User: Which surface of the target does this binder cover? The target is a YhcH/YjgK/YiaL family protein from Aliivibrio, and the binder is a 68-residue minibinder.

Target: MFIGKWSDDIQGADLHPVIIEIIQYVKEQTAQNTAVGNYPLPYDESVYFIVDDKTELQENRRSEIHHKYLDVQLLLEGSETFGYSEYPLISIEDDYLEEKDIAFSNDVKDEQFVTLVKGEFIIFNPKQPHRPLVAVNDRPAAVKKLIIKVNSALL

Starting binder: SEKFIKAIAEFLLTQFLQRFDRNGKFSKKMIKKLSDFVYDEVKENPKYTSSEMQEKLLEYYEELKKEF

Co-folded model of the target and the binder:
Amino acid sequence: MFIGKWSDDIQGADLHPVIIEIIQYVKEQTAQNTAVGNYPLPYDESVYFIVDDKTELQENRRSEIHHKYLDVQLLLEGSETFGYSEYPLISIEDDYLEEKDIAFSNDVKDEQFVTLVKGEFIIFNPKQPHRPLVAVNDRPAAVKKLIIKVNSALL
Amino acid sequence: SEKFIKAIAEFLLTQFLQRFDRNGKFSKKMIKKLSDFVYDEVKENPKYTSSEMQEKLLEYYEELKKEF
Repeated sequence: MFIGKWSDDIQGADLHPVIIEIIQYVKEQTAQNTAVGNYPLPYDESVYFIVDDKTELQENRRSEIHHKYLDVQLLLEGSETFGYSEYPLISIEDDYLEEKDIAFSNDVKDEQFVTLVKGEFIIFNPKQPHRPLVAVNDRPAAVKKLIIKVNSALL
Repeated sequence: SEKFIKAIAEFLLTQFLQRFDRNGKFSKKMIKKLSDFVYDEVKENPKYTSSEMQEKLLEYYEELKKEF
């Protein structure tokens, strides 16, 4: 897991070189245009999205895991709290990993929370439990996000 | 490409399940039908936003659940 500022130079960060390359590419592509949409990356099975979404009360969010992708999640507007864990999910309640590369659970060991604001991003490794779109101060609110799905096979 | 469309569709389905199947009660048959629908919609309408796709997926789900 990694937390940073989008405005910072990440060339020397403790990240895989391909992740650094992809983030630099996306910074260049979005310097003049952050329109909502779905965008290809020139990296096999890697994509990014710019989306409008809404945070929800923590009790209305489930923790997620996926195996295929590393996630870079950037706040373009608004604030978001993320739940995460350094441990595997205790139990998987809704297992669609084989079919759709997603599983959900509410049974998360030693869950930690971090709140990000505009210009901050977080990186979740493959298989890492994470609970996105948790409301800040229990107040659901609109957010605009940039999400990069990096094919884990490139790492 | 097919891989790009698939990645978008998986993301959209995940967002939908998180909001509209909070208790994990959708059958695998239901999820397959929703998945096939969202894949076809993304393929036919690559310019639709996530919000527009979520509206289409909800409309399809409301019709589909009458069969279940």

Model: It covers a hydrophobic strand surface around the target's Val47, Phe49 and Val51, and a neighbouring region containing Arg62, Tyr96 and Phe104. The binder's first helix makes most of the contacts. All structures and outcomes here are computed predictions, with no binding measurements behind them.

The starting design is the first running best. Mutated residues are always the binder's, and the partners they touch are the target's.

User: In helix 1, Leu13 packs against Lys100, Gln15 hydrogen-bonds to Asp53, and Arg19 forms salt bridges with Asp53 and Glu56. True or false: leucine 13 to glutamine, glutamine 15 to lysine and arginine 19 to tryptophan together would outperform the running best.

Model: False; the variant is predicted to underperform badly. It has no reliable placement on the target. Losing the polar links around Asp53 may contribute, but no mutation can be singled out.

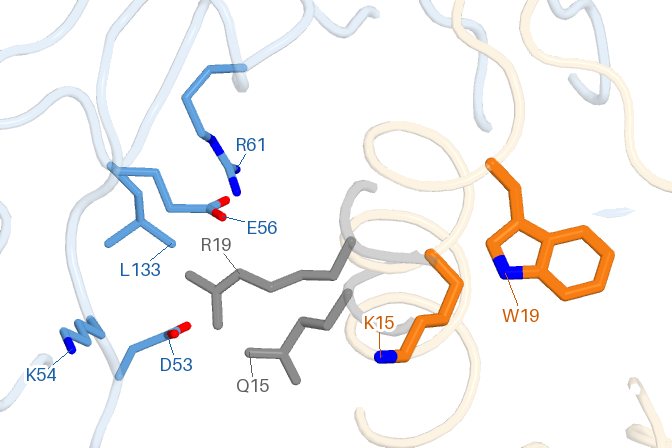
Arginine 19 to tryptophan and glutamine 15 to lysine, overlaid on the earlier pose, with old side chains gray, new ones orange, and target residues including Asp53 and Glu56 blue. Dashes in these pictures mark polar contacts in a single prediction; the text counts only contacts that most of the models share.

User: Loop residue Tyr48 grazes Asn38. Is tyrosine 48 to lysine an improvement?

Model: No; predicted binding is neither better nor worse, so tyrosine stays. Lysine hydrogen-bonds to Asn38 through its backbone, which probably needs no particular side chain.

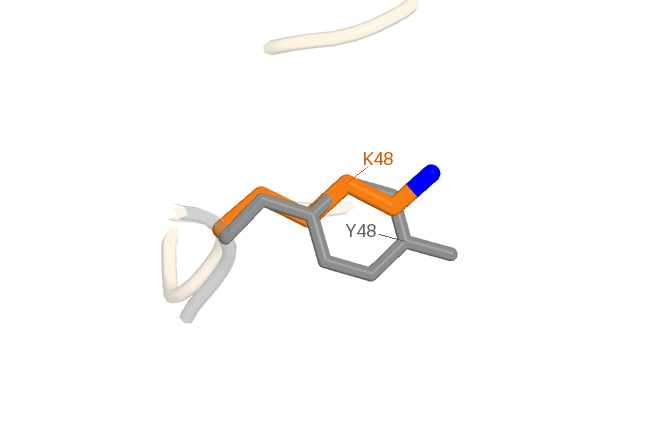
Tyrosine 48 to lysine, with no target residue near enough to show.

User: Phe4, in helix 1, rests against Asn38, Tyr39, Pro40 and Val47. Your call on phenylalanine 4 to glutamate: keep, cut or indifferent?

Model: Cut; modelled binding worsens. Glutamate retains only Val47, and the binder's Lys3 loses its salt bridge to Asp44. A charge probably suits this largely nonpolar patch poorly.

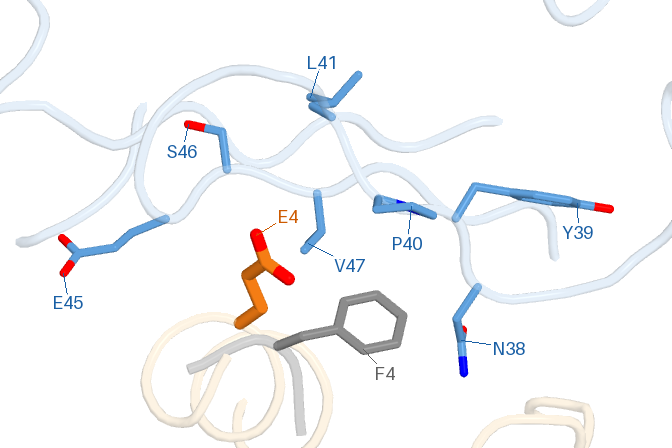
Phenylalanine 4 to glutamate, beside target Tyr39, Pro40 and Val47.

User: In the first loop, Asp21's backbone bonds to Arg62, while Arg22 pairs with Glu56 and touches Asn60. Ile31, in helix 2, touches Tyr96. How does affinity change with aspartate 21 to serine, arginine 22 to alanine and isoleucine 31 to valine?

Model: Predicted affinity falls. Serine adds a hydrogen bond to Arg62 and valine retains Tyr96, but alanine keeps only Asn60. The missing salt bridge may matter, as may bonds lost between helix 1 and the target's Arg62.

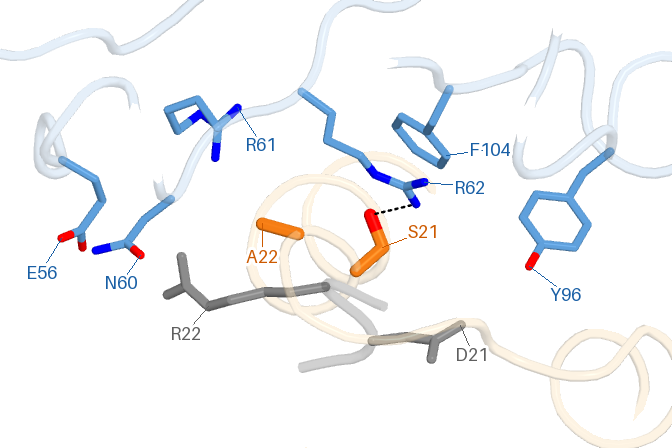
Arginine 22 to alanine and aspartate 21 to serine, near target Glu56, Asn60 and Arg62.

User: Returning to Phe4 and its patch around Pro40, is there any benefit from phenylalanine 4 to aspartate?

Model: None; it is a predicted liability. Again only the Val47 contact survives. Both acids sacrifice packing and may be repelled by the target's nearby Glu45.

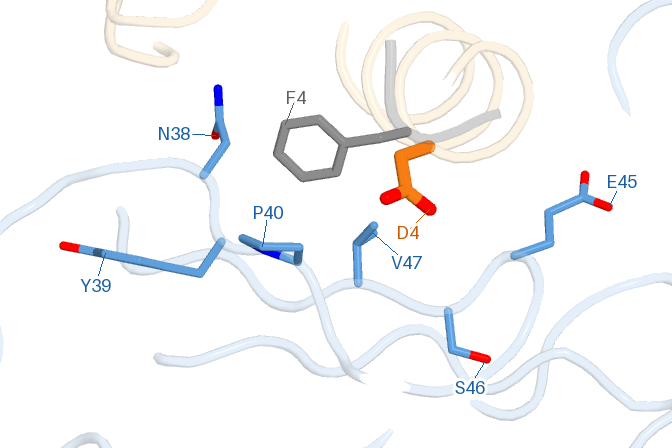
Phenylalanine 4 to aspartate, near target Pro40, Glu45 and Val47.

User: Loop residue Phe26 just brushes Tyr96. Does the binder bind better with phenylalanine 26 to tryptophan?

Model: No, about the same in the prediction, so it is not adopted. The larger ring also hardly reaches Tyr96, apparently adding little packing.

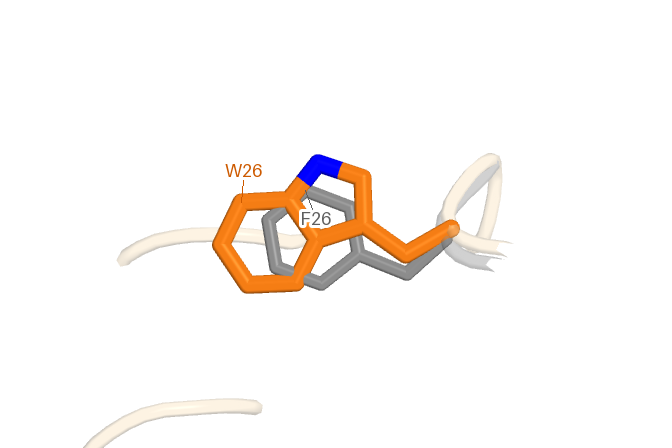
Phenylalanine 26 to tryptophan, with no target residue in drawing range.

User: Leu17, in helix 1, lies against Tyr96 and Phe104, its backbone bonded to Arg62. True or false: leucine 17 to arginine would outperform the running best.

Model: False; the two are predicted to tie, and leucine stays. Arginine retains Phe104 and pairs with Asp94, a gain perhaps offset by losing Tyr96 and approaching the positive Arg62.

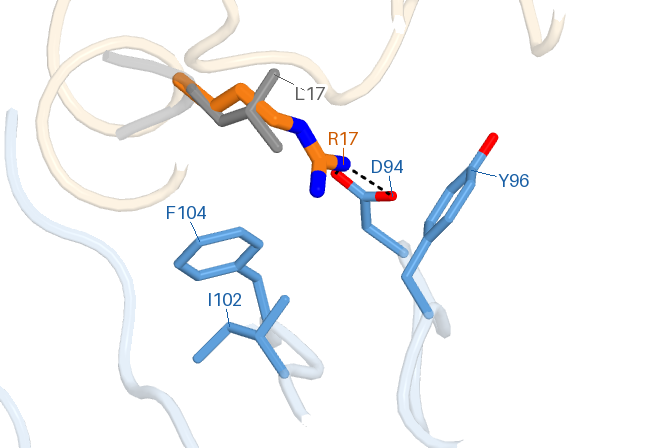
Leucine 17 to arginine, among target Asp94, Tyr96 and Phe104.

User: Thr14, in helix 1, touches Ile102 and Phe104. In the loop, Arg22 pairs with Glu56 and Gly24 skims the target. Do threonine 14 to tryptophan, arginine 22 to tryptophan and glycine 24 to glutamine improve binding?

Model: No, a large predicted regression. Trp14 reaches His66, Tyr69 and Lys149, among others, but Trp22 loses the salt bridge and Gln24 finds no lasting partner. The added bulk may disturb the fit, or the loop may need glycine's flexibility.

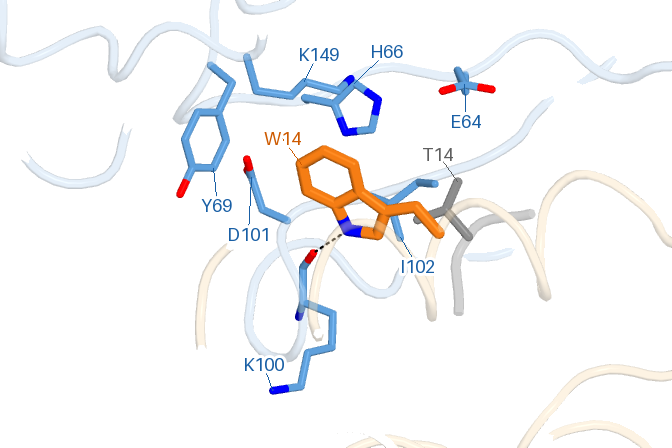
Threonine 14 to tryptophan, among target His66, Tyr69, Ile102 and Lys149.

User: Arg19 and Arg22 both pair with Glu56, Arg19 also with Asp53, and Phe26 brushes Tyr96. Keep, cut or indifferent: arginine 19 to leucine, arginine 22 to methionine and phenylalanine 26 to leucine?

Model: Cut; computed binding worsens sharply, and no dependable pose emerges. Removing both positive charges facing that acidic patch is a plausible cause.

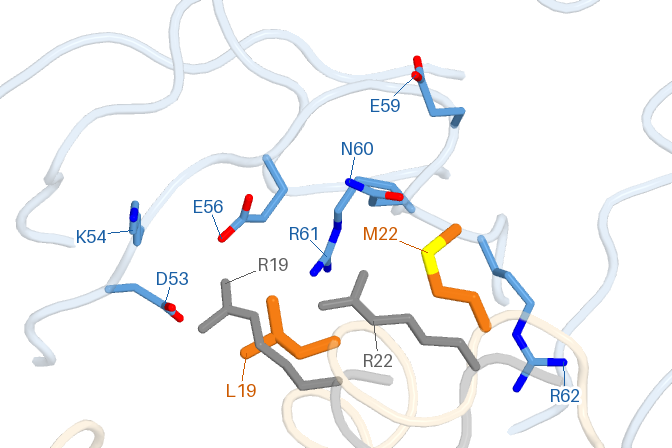
Arginine 19 to leucine and arginine 22 to methionine, with target Asp53 and Glu56.

User: Gln18, in helix 1, hydrogen-bonds to Arg62 and Glu64 and touches Arg61 and Phe104. Describe the effect of glutamine 18 to glutamate.

Model: Predicted affinity falls. Glutamate gains a salt bridge to Arg61 but loses those hydrogen bonds and sits beside the negative Glu64. The site probably prefers an amide, which can both donate and accept hydrogen bonds.

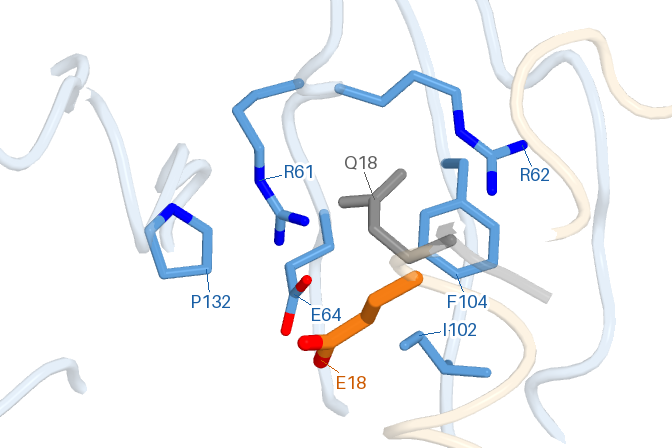
Glutamine 18 to glutamate, beside target Arg61, Arg62 and Glu64.

User: Lys3 pairs with Asp44 and Glu45, Phe4 covers the Pro40 patch, and Lys28, in helix 2, pairs with Glu99. Any benefit from lysine 3 to glutamine, phenylalanine 4 to methionine and lysine 28 to leucine?

Model: None; the combination is expected to weaken binding. Gln3 touches Glu45, Met4 retains Pro40 and Val47, and Leu28 meets Tyr96. The vanished salt bridges may contribute, though the effects cannot be separated.

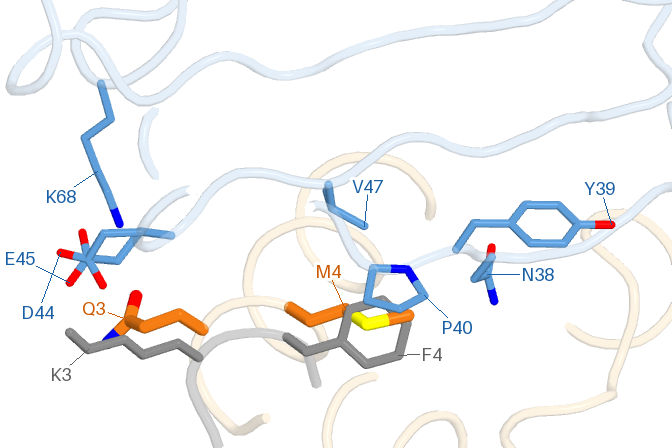
Phenylalanine 4 to methionine and lysine 3 to glutamine, near target Pro40, Asp44 and Glu45.

User: Ala7, in helix 1, touches Val47. Is binding better with alanine 7 to valine?

Model: Yes, it is predicted to be better, and this variant becomes the running best. Valine keeps Val47 and also reaches Glu45, Tyr69 and Lys149, probably filling space that alanine leaves empty.

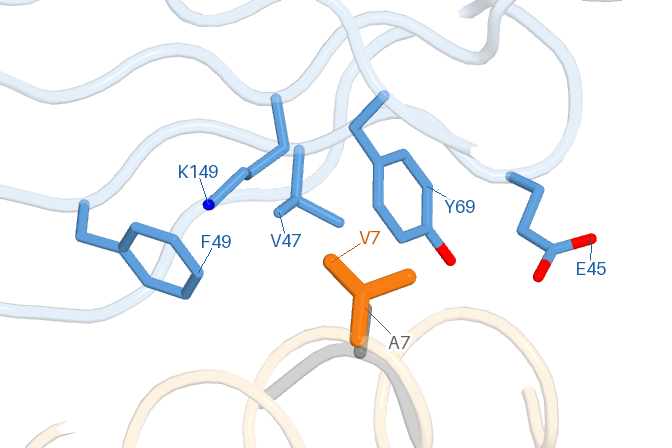
Alanine 7 to valine, among target Glu45, Val47, Tyr69 and Lys149.

User: In this design's first helix, Lys6 sits near the like-charged Lys68, Leu13 touches Lys100, and Arg19 only grazes Glu56. True or false: lysine 6 to histidine, leucine 13 to lysine and arginine 19 to histidine would outperform the running best.

Model: False; predicted binding is far worse. Both histidines make scant contact, while Lys13 still touches Lys100. Repulsion between those lysines is possible, but the contacts do not explain so large a drop.

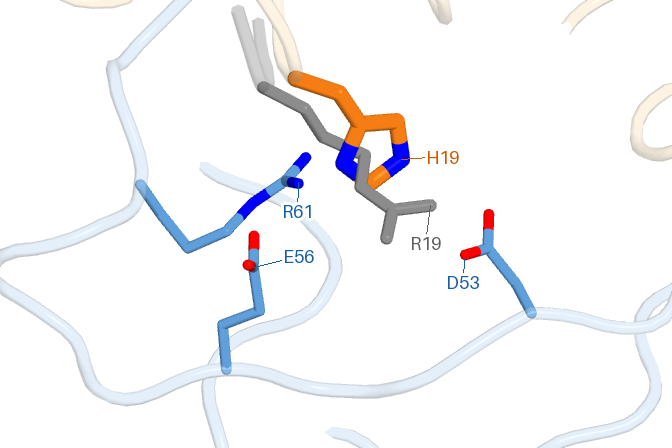
Arginine 19 to histidine, near target Asp53, Glu56 and Arg61.

User: Along helix 1, Phe4 covers the Pro40 patch, Leu12 has no consistent partner, and Thr14 touches Ile102 and Phe104. Are phenylalanine 4 to isoleucine, leucine 12 to phenylalanine and threonine 14 to serine an improvement?

Model: Yes, a predicted improvement, and all three carry forward. Ile4 contacts Pro40, Glu45 and Val47, Phe12 reaches Asn38 and Phe49, and Ser14 retains Ile102. The new aromatic packing may outweigh the lost contacts, although no variant isolates it.

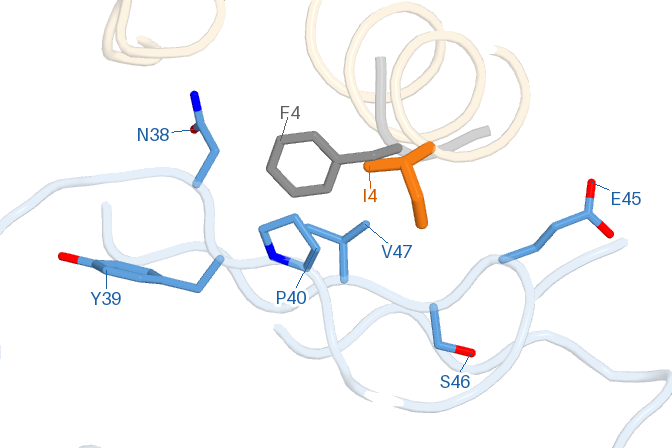
Phenylalanine 4 to isoleucine, beside target Pro40, Glu45 and Val47.

User: In helix 1, Ile8 contacts Asn38, Val47 and Phe49, while Glu10 pairs with Lys68 and hydrogen-bonds to Tyr69. Ile31 touches Tyr96. Your call on isoleucine 8 to threonine, glutamate 10 to aspartate and isoleucine 31 to glutamate?

Model: Cut; modelled binding worsens. Thr8 keeps only Phe49, and Asp10 trades its partners for contact with Lys100. Glu31 adds a hydrogen bond to Tyr96, apparently too little to compensate for the smaller side chains.

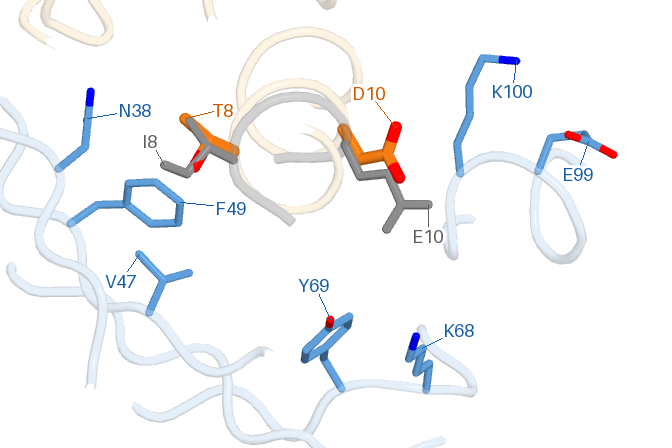
Isoleucine 8 to threonine and glutamate 10 to aspartate, near target Phe49, Lys68 and Tyr69.

User: Loop residue Lys47 has no stable partner. What does lysine 47 to glutamine do to affinity?

Model: Predicted affinity holds steady, and lysine stays. Glutamine finds no partner either, which likely explains the tie.

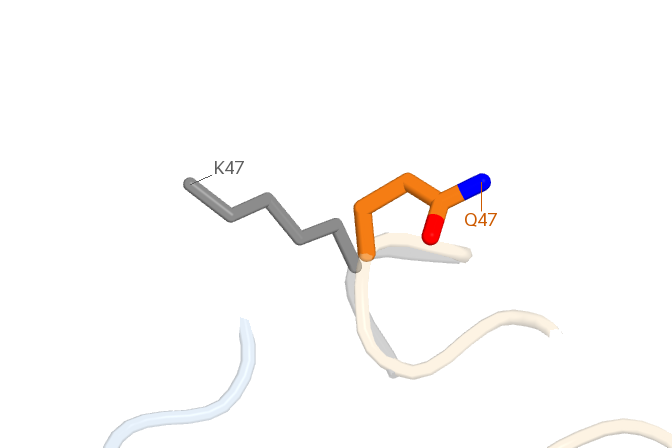
Lysine 47 to glutamine, with no target residue close enough to appear.

User: Ile8 lies on Asn38, Val47 and Phe49, its neighbour Ala9 lacks a regular contact, and Asp21 bonds to Arg62 and Tyr96. Any benefit from isoleucine 8 to tyrosine, alanine 9 to glutamate and aspartate 21 to serine?

Model: Yes, a predicted benefit, making this the running best. Tyr8 preserves the packing and hydrogen-bonds to the backbone of Asn38 and Tyr39. Glu9 forms a salt bridge with Lys100, while Ser21 simply rests against Tyr96. The added polar links probably help, but the credit belongs to the set.

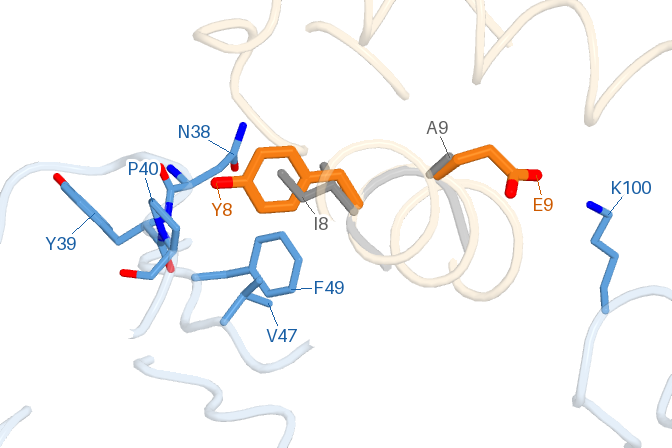
Isoleucine 8 to tyrosine and alanine 9 to glutamate, with target Asn38, Tyr39 and Lys100.

User: Tyr8 now makes those backbone bonds, Arg19 pairs with Asp53 and Glu56, and Ser51, in helix 3, bonds to Asp52's backbone. Is binding better with tyrosine 8 to valine, arginine 19 to glutamine and serine 51 to asparagine?

Model: No, it is predicted to be worse. Val8 keeps the packing without the hydrogen bonds, Gln19 loses the salt bridges, and Asn51 scarcely meets Asp52. Together, those polar links seem to matter.

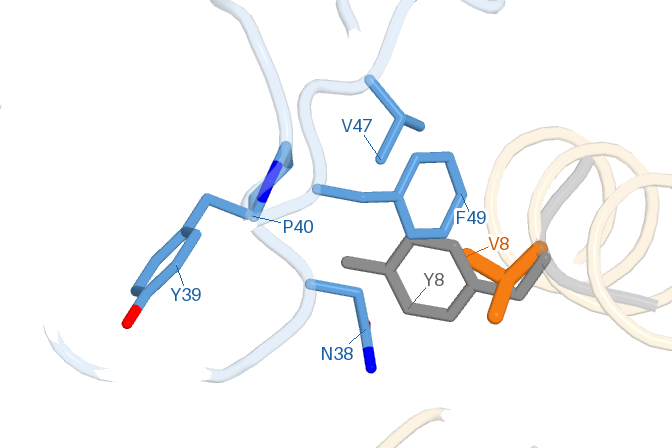
Tyrosine 8 to valine, beside target Asn38, Tyr39, Val47 and Phe49.

User: Lys28 leans on Glu99 and forms a salt bridge with it. True or false: lysine 28 to tyrosine would outperform the running best.

Model: False; the prediction is a tie, so lysine stays. Tyrosine still lies against Glu99, suggesting this salt bridge is dispensable.

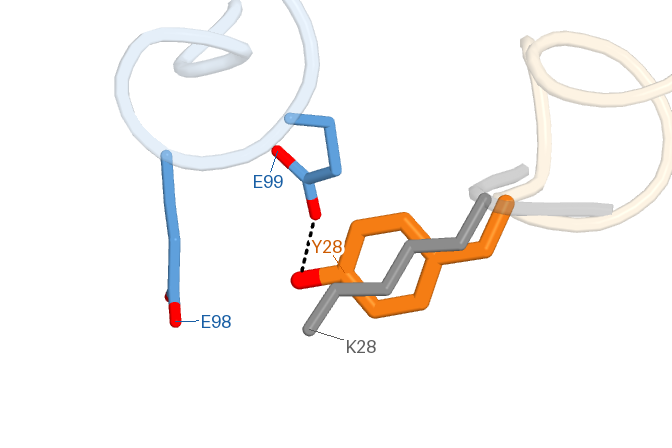
Lysine 28 to tyrosine, near target Glu98 and Glu99.

User: Which design is best overall?

Model: The one carrying Ile4, Val7, Tyr8, Glu9, Phe12, Ser14 and Ser21. It is predicted to bind far better than the start, with a confidently modelled interface.

Final binder: SEKIIKVYEEFFLSQFLQRFSRNGKFSKKMIKKLSDFVYDEVKENPKYTSSEMQEKLLEYYEELKKEF

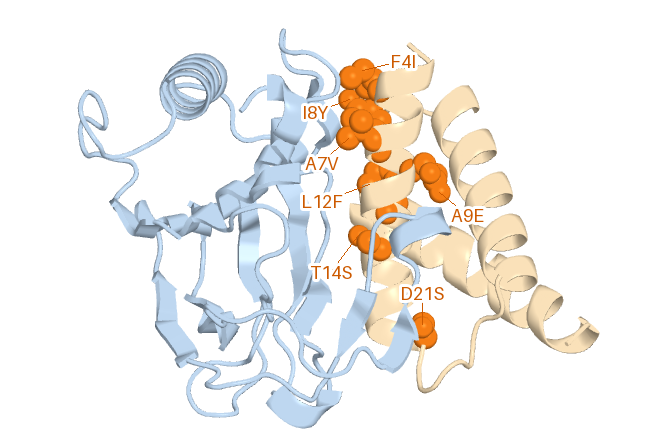
The final complex, with the target pale blue, the binder pale orange, and side chains that differ from the start as orange spheres.

User: What does this target want from a binder?

Model: The predictions favor a first helix with hydrophobic side chains at positions 4, 7, 8, 11 and 12, covering the target's Pro40, Val47, Phe49 and Val51. Valine at 7 is the only gain isolated by a single mutation. A hydrogen-bonding tyrosine at 8 and phenylalanine at 12 are favored as parts of combinations.

Around that core, they favor the binder's neutral Gln18 between the target's Arg62 and Glu64. With less certainty, they favor glutamates at 9 and 10 facing the target's Lys100 and Lys68, and arginine at 19 facing its Asp53 and Glu56. Every variant replacing that arginine fares worse, though each carries other mutations too.

They argue against acids at binder positions 4 and 18, and against removing several salt bridges at once. The single swaps at binder positions 17, 26, 28, 47 and 48 leave predicted binding about the same.